Researcher: The target is a YwbE family protein: MDGKTRSNIYPGLEVDIILKKDQRSGERTRGFVKDLLTKAPFHHRGIKVRLEDGQIGRVIEIFEED

The starting nanobody, numbered sequentially along its chain, is: QVQLVESGGGLVQPGGSLRLSCAASGFTFADYPHYGLGWFRQAPGQGLEAVAAISAAGDKTYYADSVKGRFTISRDNSKNTLYLQMNSLRAEDTAVYYCAADDDDDKTDEPSTMYWGQGTLVTVSS

This is the structural model for those sequences.
């Protein structure tokens, strides 16, 4: 599931994000959402979030539990 | 200082058309290309629904499934104005429509800043 719609994202969700530094390479960083930084309901490049480890980036993939 | 002012709302019959306008001040679309621009609506007793969005560069658009094929978002940088062309209107399109700008920069780790207009009422009724 993509990360463009804010309502699909909530704290504790496992995601891949693109960090600011990785925007050219497309390198993914896996983590768990702590809070959402994008205020709008939608962003075409993905909702910006902070992970529990403090890293910040745009969600490109959401991993659903079972 | 950032201000968004909607206009163009009113009463229209089902199947009719309206064009909403959103005049921006305090920033310009040309100078702030990272701003996302969009229209949202709230029907009586309902939550806020995203209707359409356009990237600041004008090259990416988003439409809610409920309005695809009927609504068109656009902007005119020379007038610093965002538009929503609404065709084939239905009773369920009745809502207050809000213009919004989202300062959600890829180059920062800051939370985005959302600016809202006052809203313009659209009523679709025979």
């Amino acid at each position: 599931m993509d990360g463009k719609t804010r309502s699909n994202i909530y704290p504790g969700l496992e995601v891949d994000i693109i960090l600011k530094k990785d925007q050219r390479s497309g390198e993914r960083t896996r983590g768990f959402v702590k809070d959402l930084l994008t205020k709008a309901p939608f962003h075409h490049r993905g909702i910006k979030v902070r992970l529990e480890d403090g890293q910040i980036g745009r969600v490109i993939e959401i991993f659903e539990e079972d | 200082q950032v201000q968004l002012v909607e206009s163009g709302g009113g009463l229209v019959q089902p199947g009719g058309s309206l064009r909403l306008s959103c005049a921006a001040s305090g920033f310009t679309f040309a100078d702030y290309p990272h701003y996302g621009l969009g229209w949202f609506r709230q029907a009586p007793g309902q939550g806020l629904e995203a209707v359409a969005a356009i990237s600041a560069a004008g090259d990416k658009t988003y439409y809610a499934d409920s309005v695809k094929g009927r609504f068109t978002i656009s902007r005119d940088n020379s007038k610093n104005t965002l538009y929503l062309q609404m065709n084939s209107l239905r009773a369920e399109d009745t809502a207050v429509y809000y213009c919004a700008a989202d300062d959600d920069d890829d180059k920062t780790d800051e939370p985005s800043t959302m600016y809202w207009g006052q809203g313009t009422l659209v009523t679709v009724s025979s």

Modeller: All structures and effects on binding discussed here are computed, not measured.

Researcher: The first step is D102F+P111Y in the binder's CDR3, where Asp102 rests against target Ala40 and Pro111 against target Leu37. What happens?

Modeller: The pair ranks lower than the start. No reliable pose emerges, so the new contacts are unknown. Two aromatic rings may be too bulky here, but neither swap can be blamed individually.

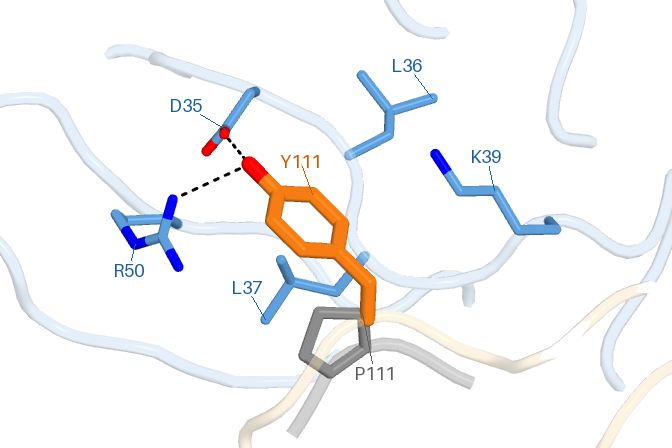
P111Y near target Leu37 and Lys39, with the old side chain gray, the new one orange and target residues blue. These views use one predicted model apiece and draw its polar contacts as dashes; a bond that most other predictions lack is treated as absent in the text.

Researcher: What about K60A+D109E? Binder Lys60 in CDR2 touches target His44, while binder Asp109 forms a salt bridge with target Lys20 and touches Ile56.

Modeller: The ranking is essentially unchanged, so the start remains the current lead. The pose is uncertain, though glutamate keeps the negative charge and the lysine may contribute little.

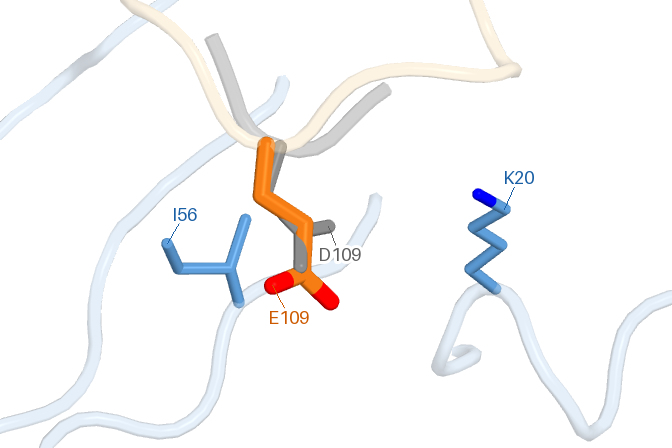
D109E beside target Lys20 and Ile56.

Researcher: And K107D+M114I? Binder Lys107 only grazes target Lys20, and binder Met114 lies against target Lys39 and Ala40.

Modeller: This comes out about level and is not kept. Without a dependable pose, I can only suggest that the lysine is peripheral and isoleucine a passable hydrophobic substitute.

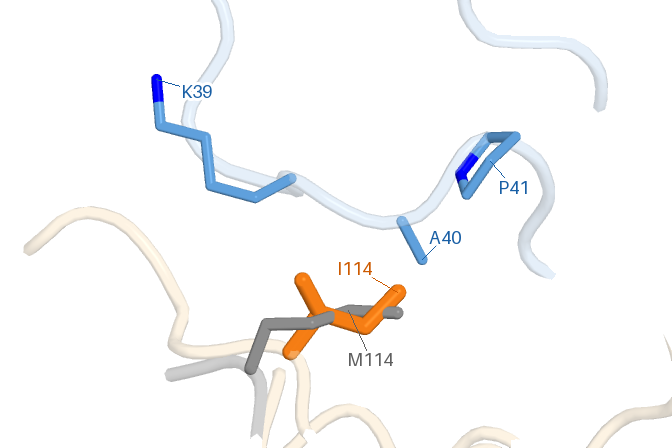
M114I near target Lys39, Ala40 and Pro41.

Researcher: D102M+P111I returns to the binder residues touching target Ala40 and Leu37. How do nonaromatic replacements fare?

Modeller: They are disfavored by the calculation, and their placement is unresolved. Losing aspartate's polar group or proline's backbone restraint could be responsible.

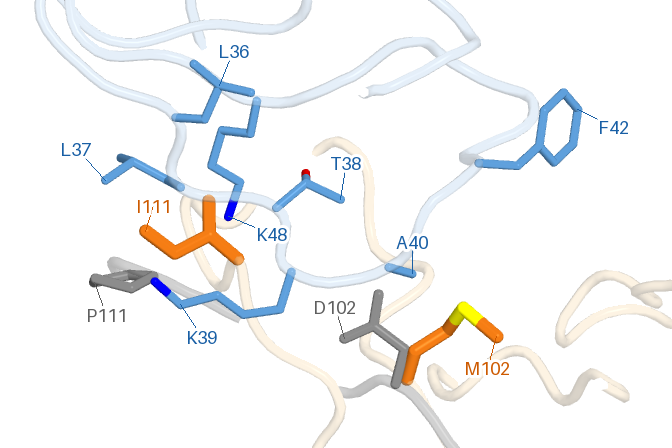
D102M+P111I laid onto the earlier design's pose, near target Leu37, Lys39 and Ala40.

Researcher: G58D+K60S changes CDR2. Binder Gly58 has no steady contact, and Lys60 leans on target His44. What is predicted?

Modeller: The variant comes out far ahead and becomes the current lead. Binder Asp58 now meets target His44, and Ser60 meets target Phe42. Elsewhere in the binder, Ser55 gains a hydrogen bond to that histidine, Ala57 settles against it, and Asp102 reaches target Lys39. Shortening the lysine may let CDR2 close around the histidine, but the swaps share the credit.

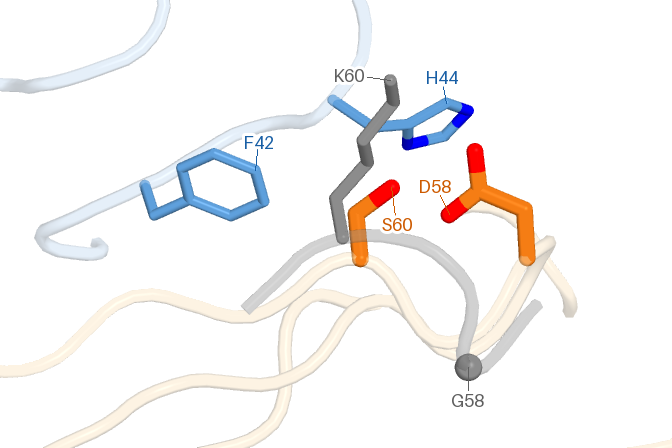
G58D+K60S near target Phe42 and His44, with the old binder laid onto the new pose.

Researcher: From that lead, what does D102E+T108S do? Binder Asp102 touches target Lys39 and Ala40 and hydrogen-bonds to their backbone. Binder Thr108 bonds through its backbone to target Lys48.

Modeller: The predicted effect is negative. Those hydrogen bonds survive, although Glu102 loses the packing against target Lys39. Binder Ala53 gains contact with target Phe42, and binder Asp109 a salt bridge to target Lys20. The longer acid may fit less neatly, but the contacts do not clearly explain the decline.

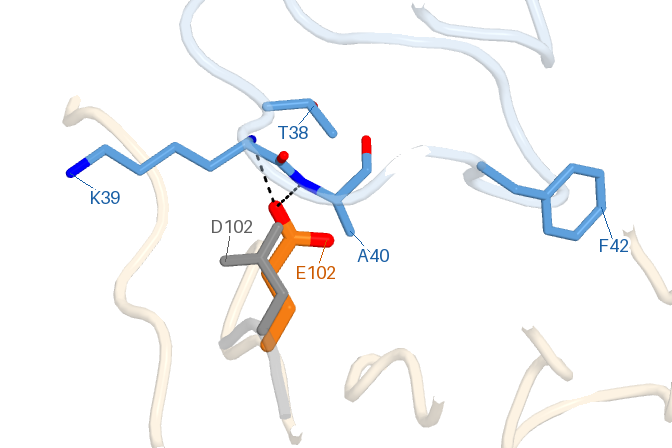
D102E beside target Thr38, Lys39 and Ala40.

Researcher: Consider D106E+D109M. Binder Asp106 forms salt bridges with target Arg45 and Arg58, plus a backbone hydrogen bond to Gln23. Binder Asp109 touches target Ile56.

Modeller: It ranks far lower, with no trustworthy pose. Pairing with two arginines may require aspartate's exact reach, and methionine removes a charge from a loop facing a basic surface. Either could matter.

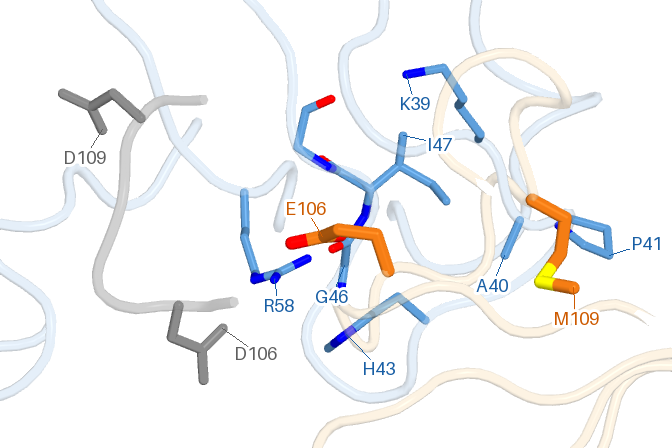
D106E+D109M laid onto the earlier design's pose, with target His43, Lys48 and Arg58.

Researcher: What of D102E+S112A? Binder Asp102 holds the target backbone at Lys39 and Ala40. Binder Ser112 hydrogen-bonds to target Leu37 and Lys39 through both its hydroxyl and its backbone.

Modeller: The pair comes out behind. Glu102 keeps its contacts, but Ala112 retains only the backbone bond to target Leu37. Binder Met114 also loses target Ala40, while binder Asp104 gains a backbone bond to target His43. The missing hydroxyl is a plausible cause.

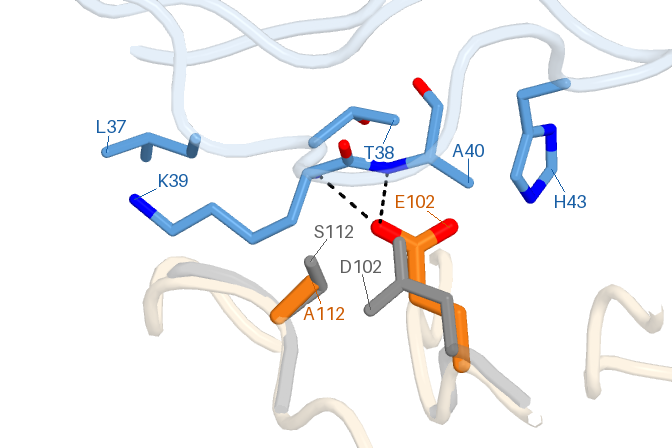
D102E+S112A along target Leu37, Thr38, Lys39 and Ala40.

Researcher: And S112A alone, removing the hydroxyl that bonds to target Leu37 and Lys39?

Modeller: It is strongly disfavored, and no pose can be assigned reliably. This isolates the serine's importance, probably as an anchor to the target backbone. The contacts do not explain why the drop was smaller alongside D102E.

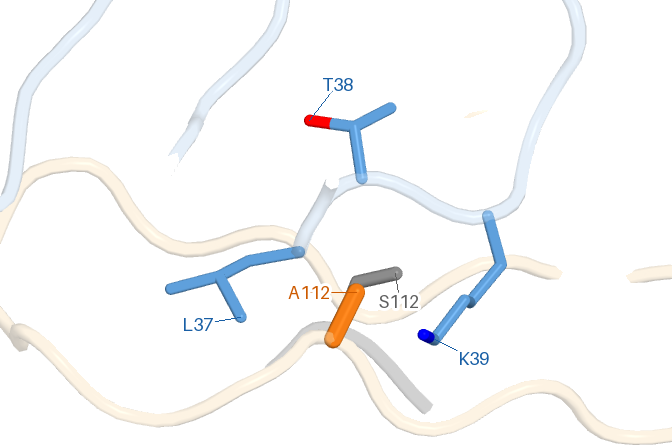
S112A beside target Leu37, Thr38 and Lys39.

Researcher: P111M replaces the binder proline resting on target Leu37. How does it rank?

Modeller: Lower than the current lead. Methionine touches both Leu37 and Lys39 of the target, but binder Ser112 loses its backbone bond to that lysine. Proline's rigid ring probably positions its neighbour, which would also fit the declines in the pairs containing tyrosine and isoleucine here.

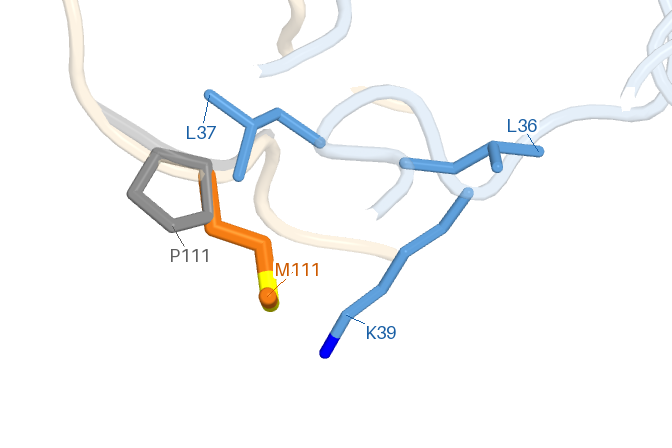
P111M near target Leu36, Leu37 and Lys39.

Researcher: What about H34Y+S60I? Binder His34 in CDR1 has only slight contact with target His43, and binder Ser60 sits against target Phe42.

Modeller: The variant falls far behind in the prediction, and its pose is unclear. Both side chains grow, so crowding is possible at either site.

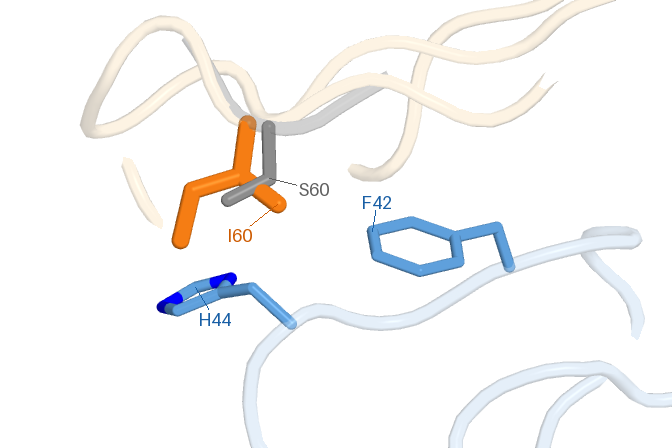
S60I beside target Phe42 and His44.

Researcher: Then Y62W+E110N. Binder Tyr62 in CDR2 lies against target Thr5, Pro41 and Phe42, and the backbone of binder Glu110 bonds to target Lys48.

Modeller: This is favored by the calculation and becomes the current lead. Trp62 and Asn110 keep the same partners, so the contacts alone do not explain the gain. The larger indole may cover the target's proline and phenylalanine more fully, though removing the glutamate's charge could also contribute.

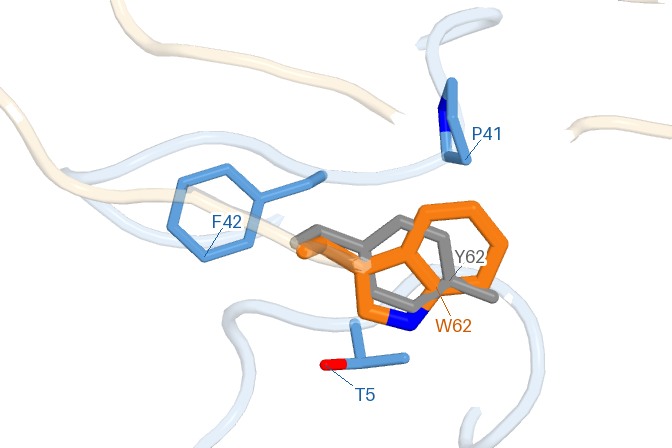
Y62W against target Thr5, Pro41 and Phe42.

Researcher: How does S112G+M114V compare with that lead? Binder Ser112 bonds to target Leu37 and Lys39, and binder Met114 spans target Lys39 and Ala40.

Modeller: The modelled interface deteriorates sharply. Glycine keeps only the backbone bond to target Leu37, and valine reaches only target Lys39. Binder His34 loses a backbone bond to target His43, and binder Ala57 parts from target His44. Losing the hydroxyl probably matters again, perhaps compounded by valine's shorter reach.

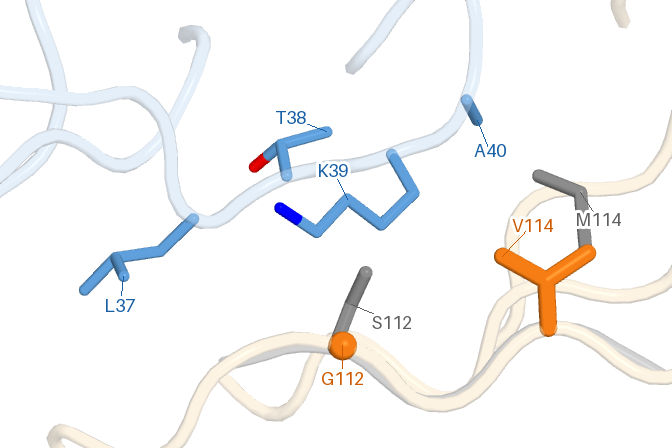
S112G+M114V along target Leu37, Lys39 and Ala40.

Researcher: G36T adds a side chain in CDR1, where the binder's glycine makes no lasting target contact. What follows?

Modeller: The predicted effect is positive, and this becomes the current lead. Thr36 rests against target Ala40. At target His44, a hydrogen bond from binder Asp58 replaces the one from Ser55, while binder His34 loses its backbone bond to target His43. Threonine likely fills space that glycine left empty, and here the gain belongs to one swap.

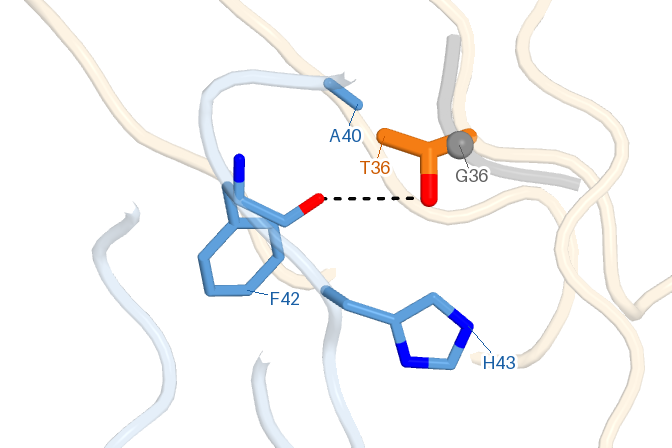
G36T near target Ala40, Phe42 and His43.

Researcher: And D109K+S112G? Binder Asp109 touches target Ile56, and Ser112 still bonds to target Leu37 and Lys39.

Modeller: That ranks lower. Lys109 keeps the isoleucine contact, and binder Lys107 gains a backbone bond to target Lys20. However, Gly112 holds only the backbone bond to target Leu37, and binder Met114 loses target Ala40. The lost serine bonds are the likeliest cause, although the charge reversal is not tested separately.

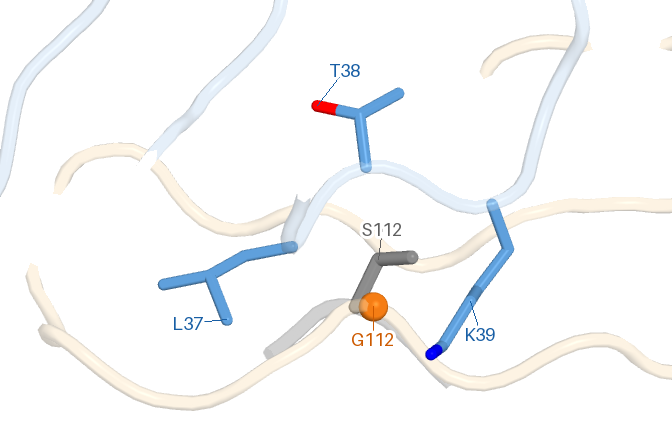
S112G beside target Leu37, Thr38 and Lys39.

Researcher: What does T36V+S60D do? Binder Thr36 contacts target Ala40, and binder Ser60 contacts target Phe42.

Modeller: It comes out behind. Both contacts persist, with Val36 adding target His43 and Asp60 adding target His44, so touching more residues is not enough. Threonine's hydroxyl may be useful, or another acid near binder Asp58 may be unfavorable, but the contacts do not settle it.

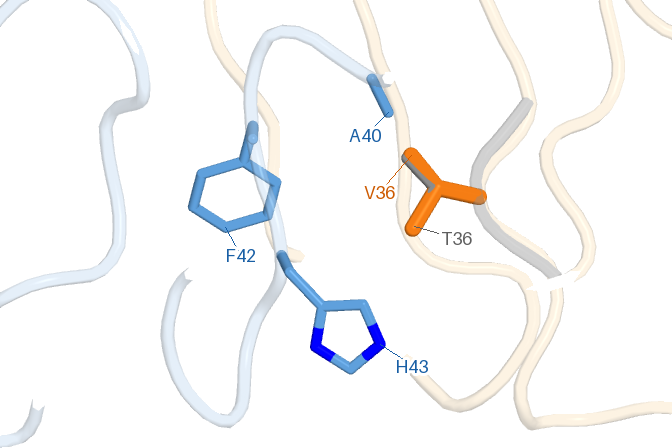
T36V near target Ala40, Phe42 and His43.

Researcher: S112Y exchanges the binder serine bonded to target Leu37 and Lys39 for another residue with a hydroxyl. How does it fare?

Modeller: The predicted effect is strongly negative. Tyr112 leans on target Leu37 but makes none of the serine's hydrogen bonds. Binder Asn110 loses its bond to target Lys48, binder Met114 loses target Ala40, and the bond to target His44 passes from binder Asp58 back to Ser55. The hydroxyl apparently needs to sit close to the backbone, and the ring may displace the loop.

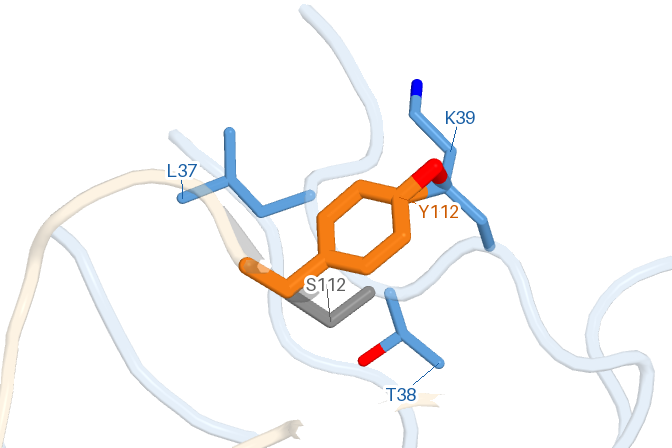
S112Y beside target Leu37, Thr38 and Lys39.

Researcher: Which design ranks highest overall?

Modeller: The one carrying G36T+G58D+K60S+Y62W+E110N, which ranks far above the start and has a confidently predicted interface. Its sequence is: QVQLVESGGGLVQPGGSLRLSCAASGFTFADYPHYTLGWFRQAPGQGLEAVAAISAADDSTWYADSVKGRFTISRDNSKNTLYLQMNSLRAEDTAVYYCAADDDDDKTDNPSTMYWGQGTLVTVSS

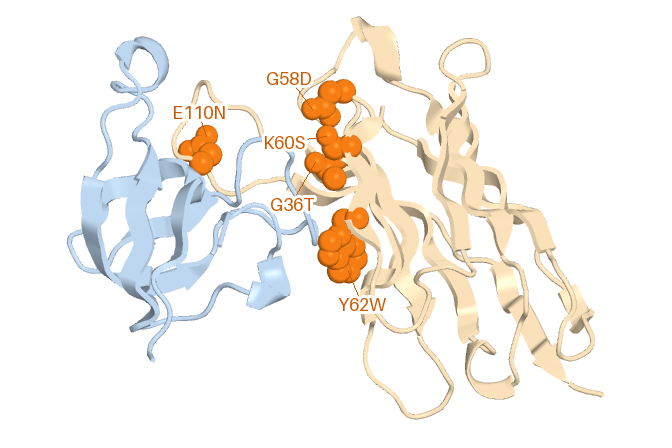
The whole final complex, with the target pale blue, the binder pale orange and side chains that differ from the start as orange spheres.

Researcher: So what does this target want from a binder?

Modeller: The predictions favor a CDR3 fitted closely to the target from Leu37 to Ala40. Binder Ser112 is the clearest requirement, with its short hydroxyl side chain bonding to the target backbone. Rigid Pro111 sits beside it, while Asp102 and Met114 cover the same stretch.

They also favor acids facing the target's basic patch. Binder Asp104 pairs with target Lys48 and Arg58, and binder Asp106 with target Arg45 and Arg58, although the first is never varied and the second changes only in a pair.

Around target Ala40 to His44, the preferred binder has threonine at 36, aspartate at 58, a small serine at 60 and a broad aromatic at 62, with framework Phe40 and Ala50 against target Pro41. Among these, only the threonine's benefit is isolated.

The predictions argue against removing the hydroxyl at binder position 112, putting a ring there, or replacing Pro111. Paired swaps also caution against enlarging Asp102, Asp106 or Ser60. Extra contact does not appear to repay the loss of well-placed hydrogen bonds to this target's backbone.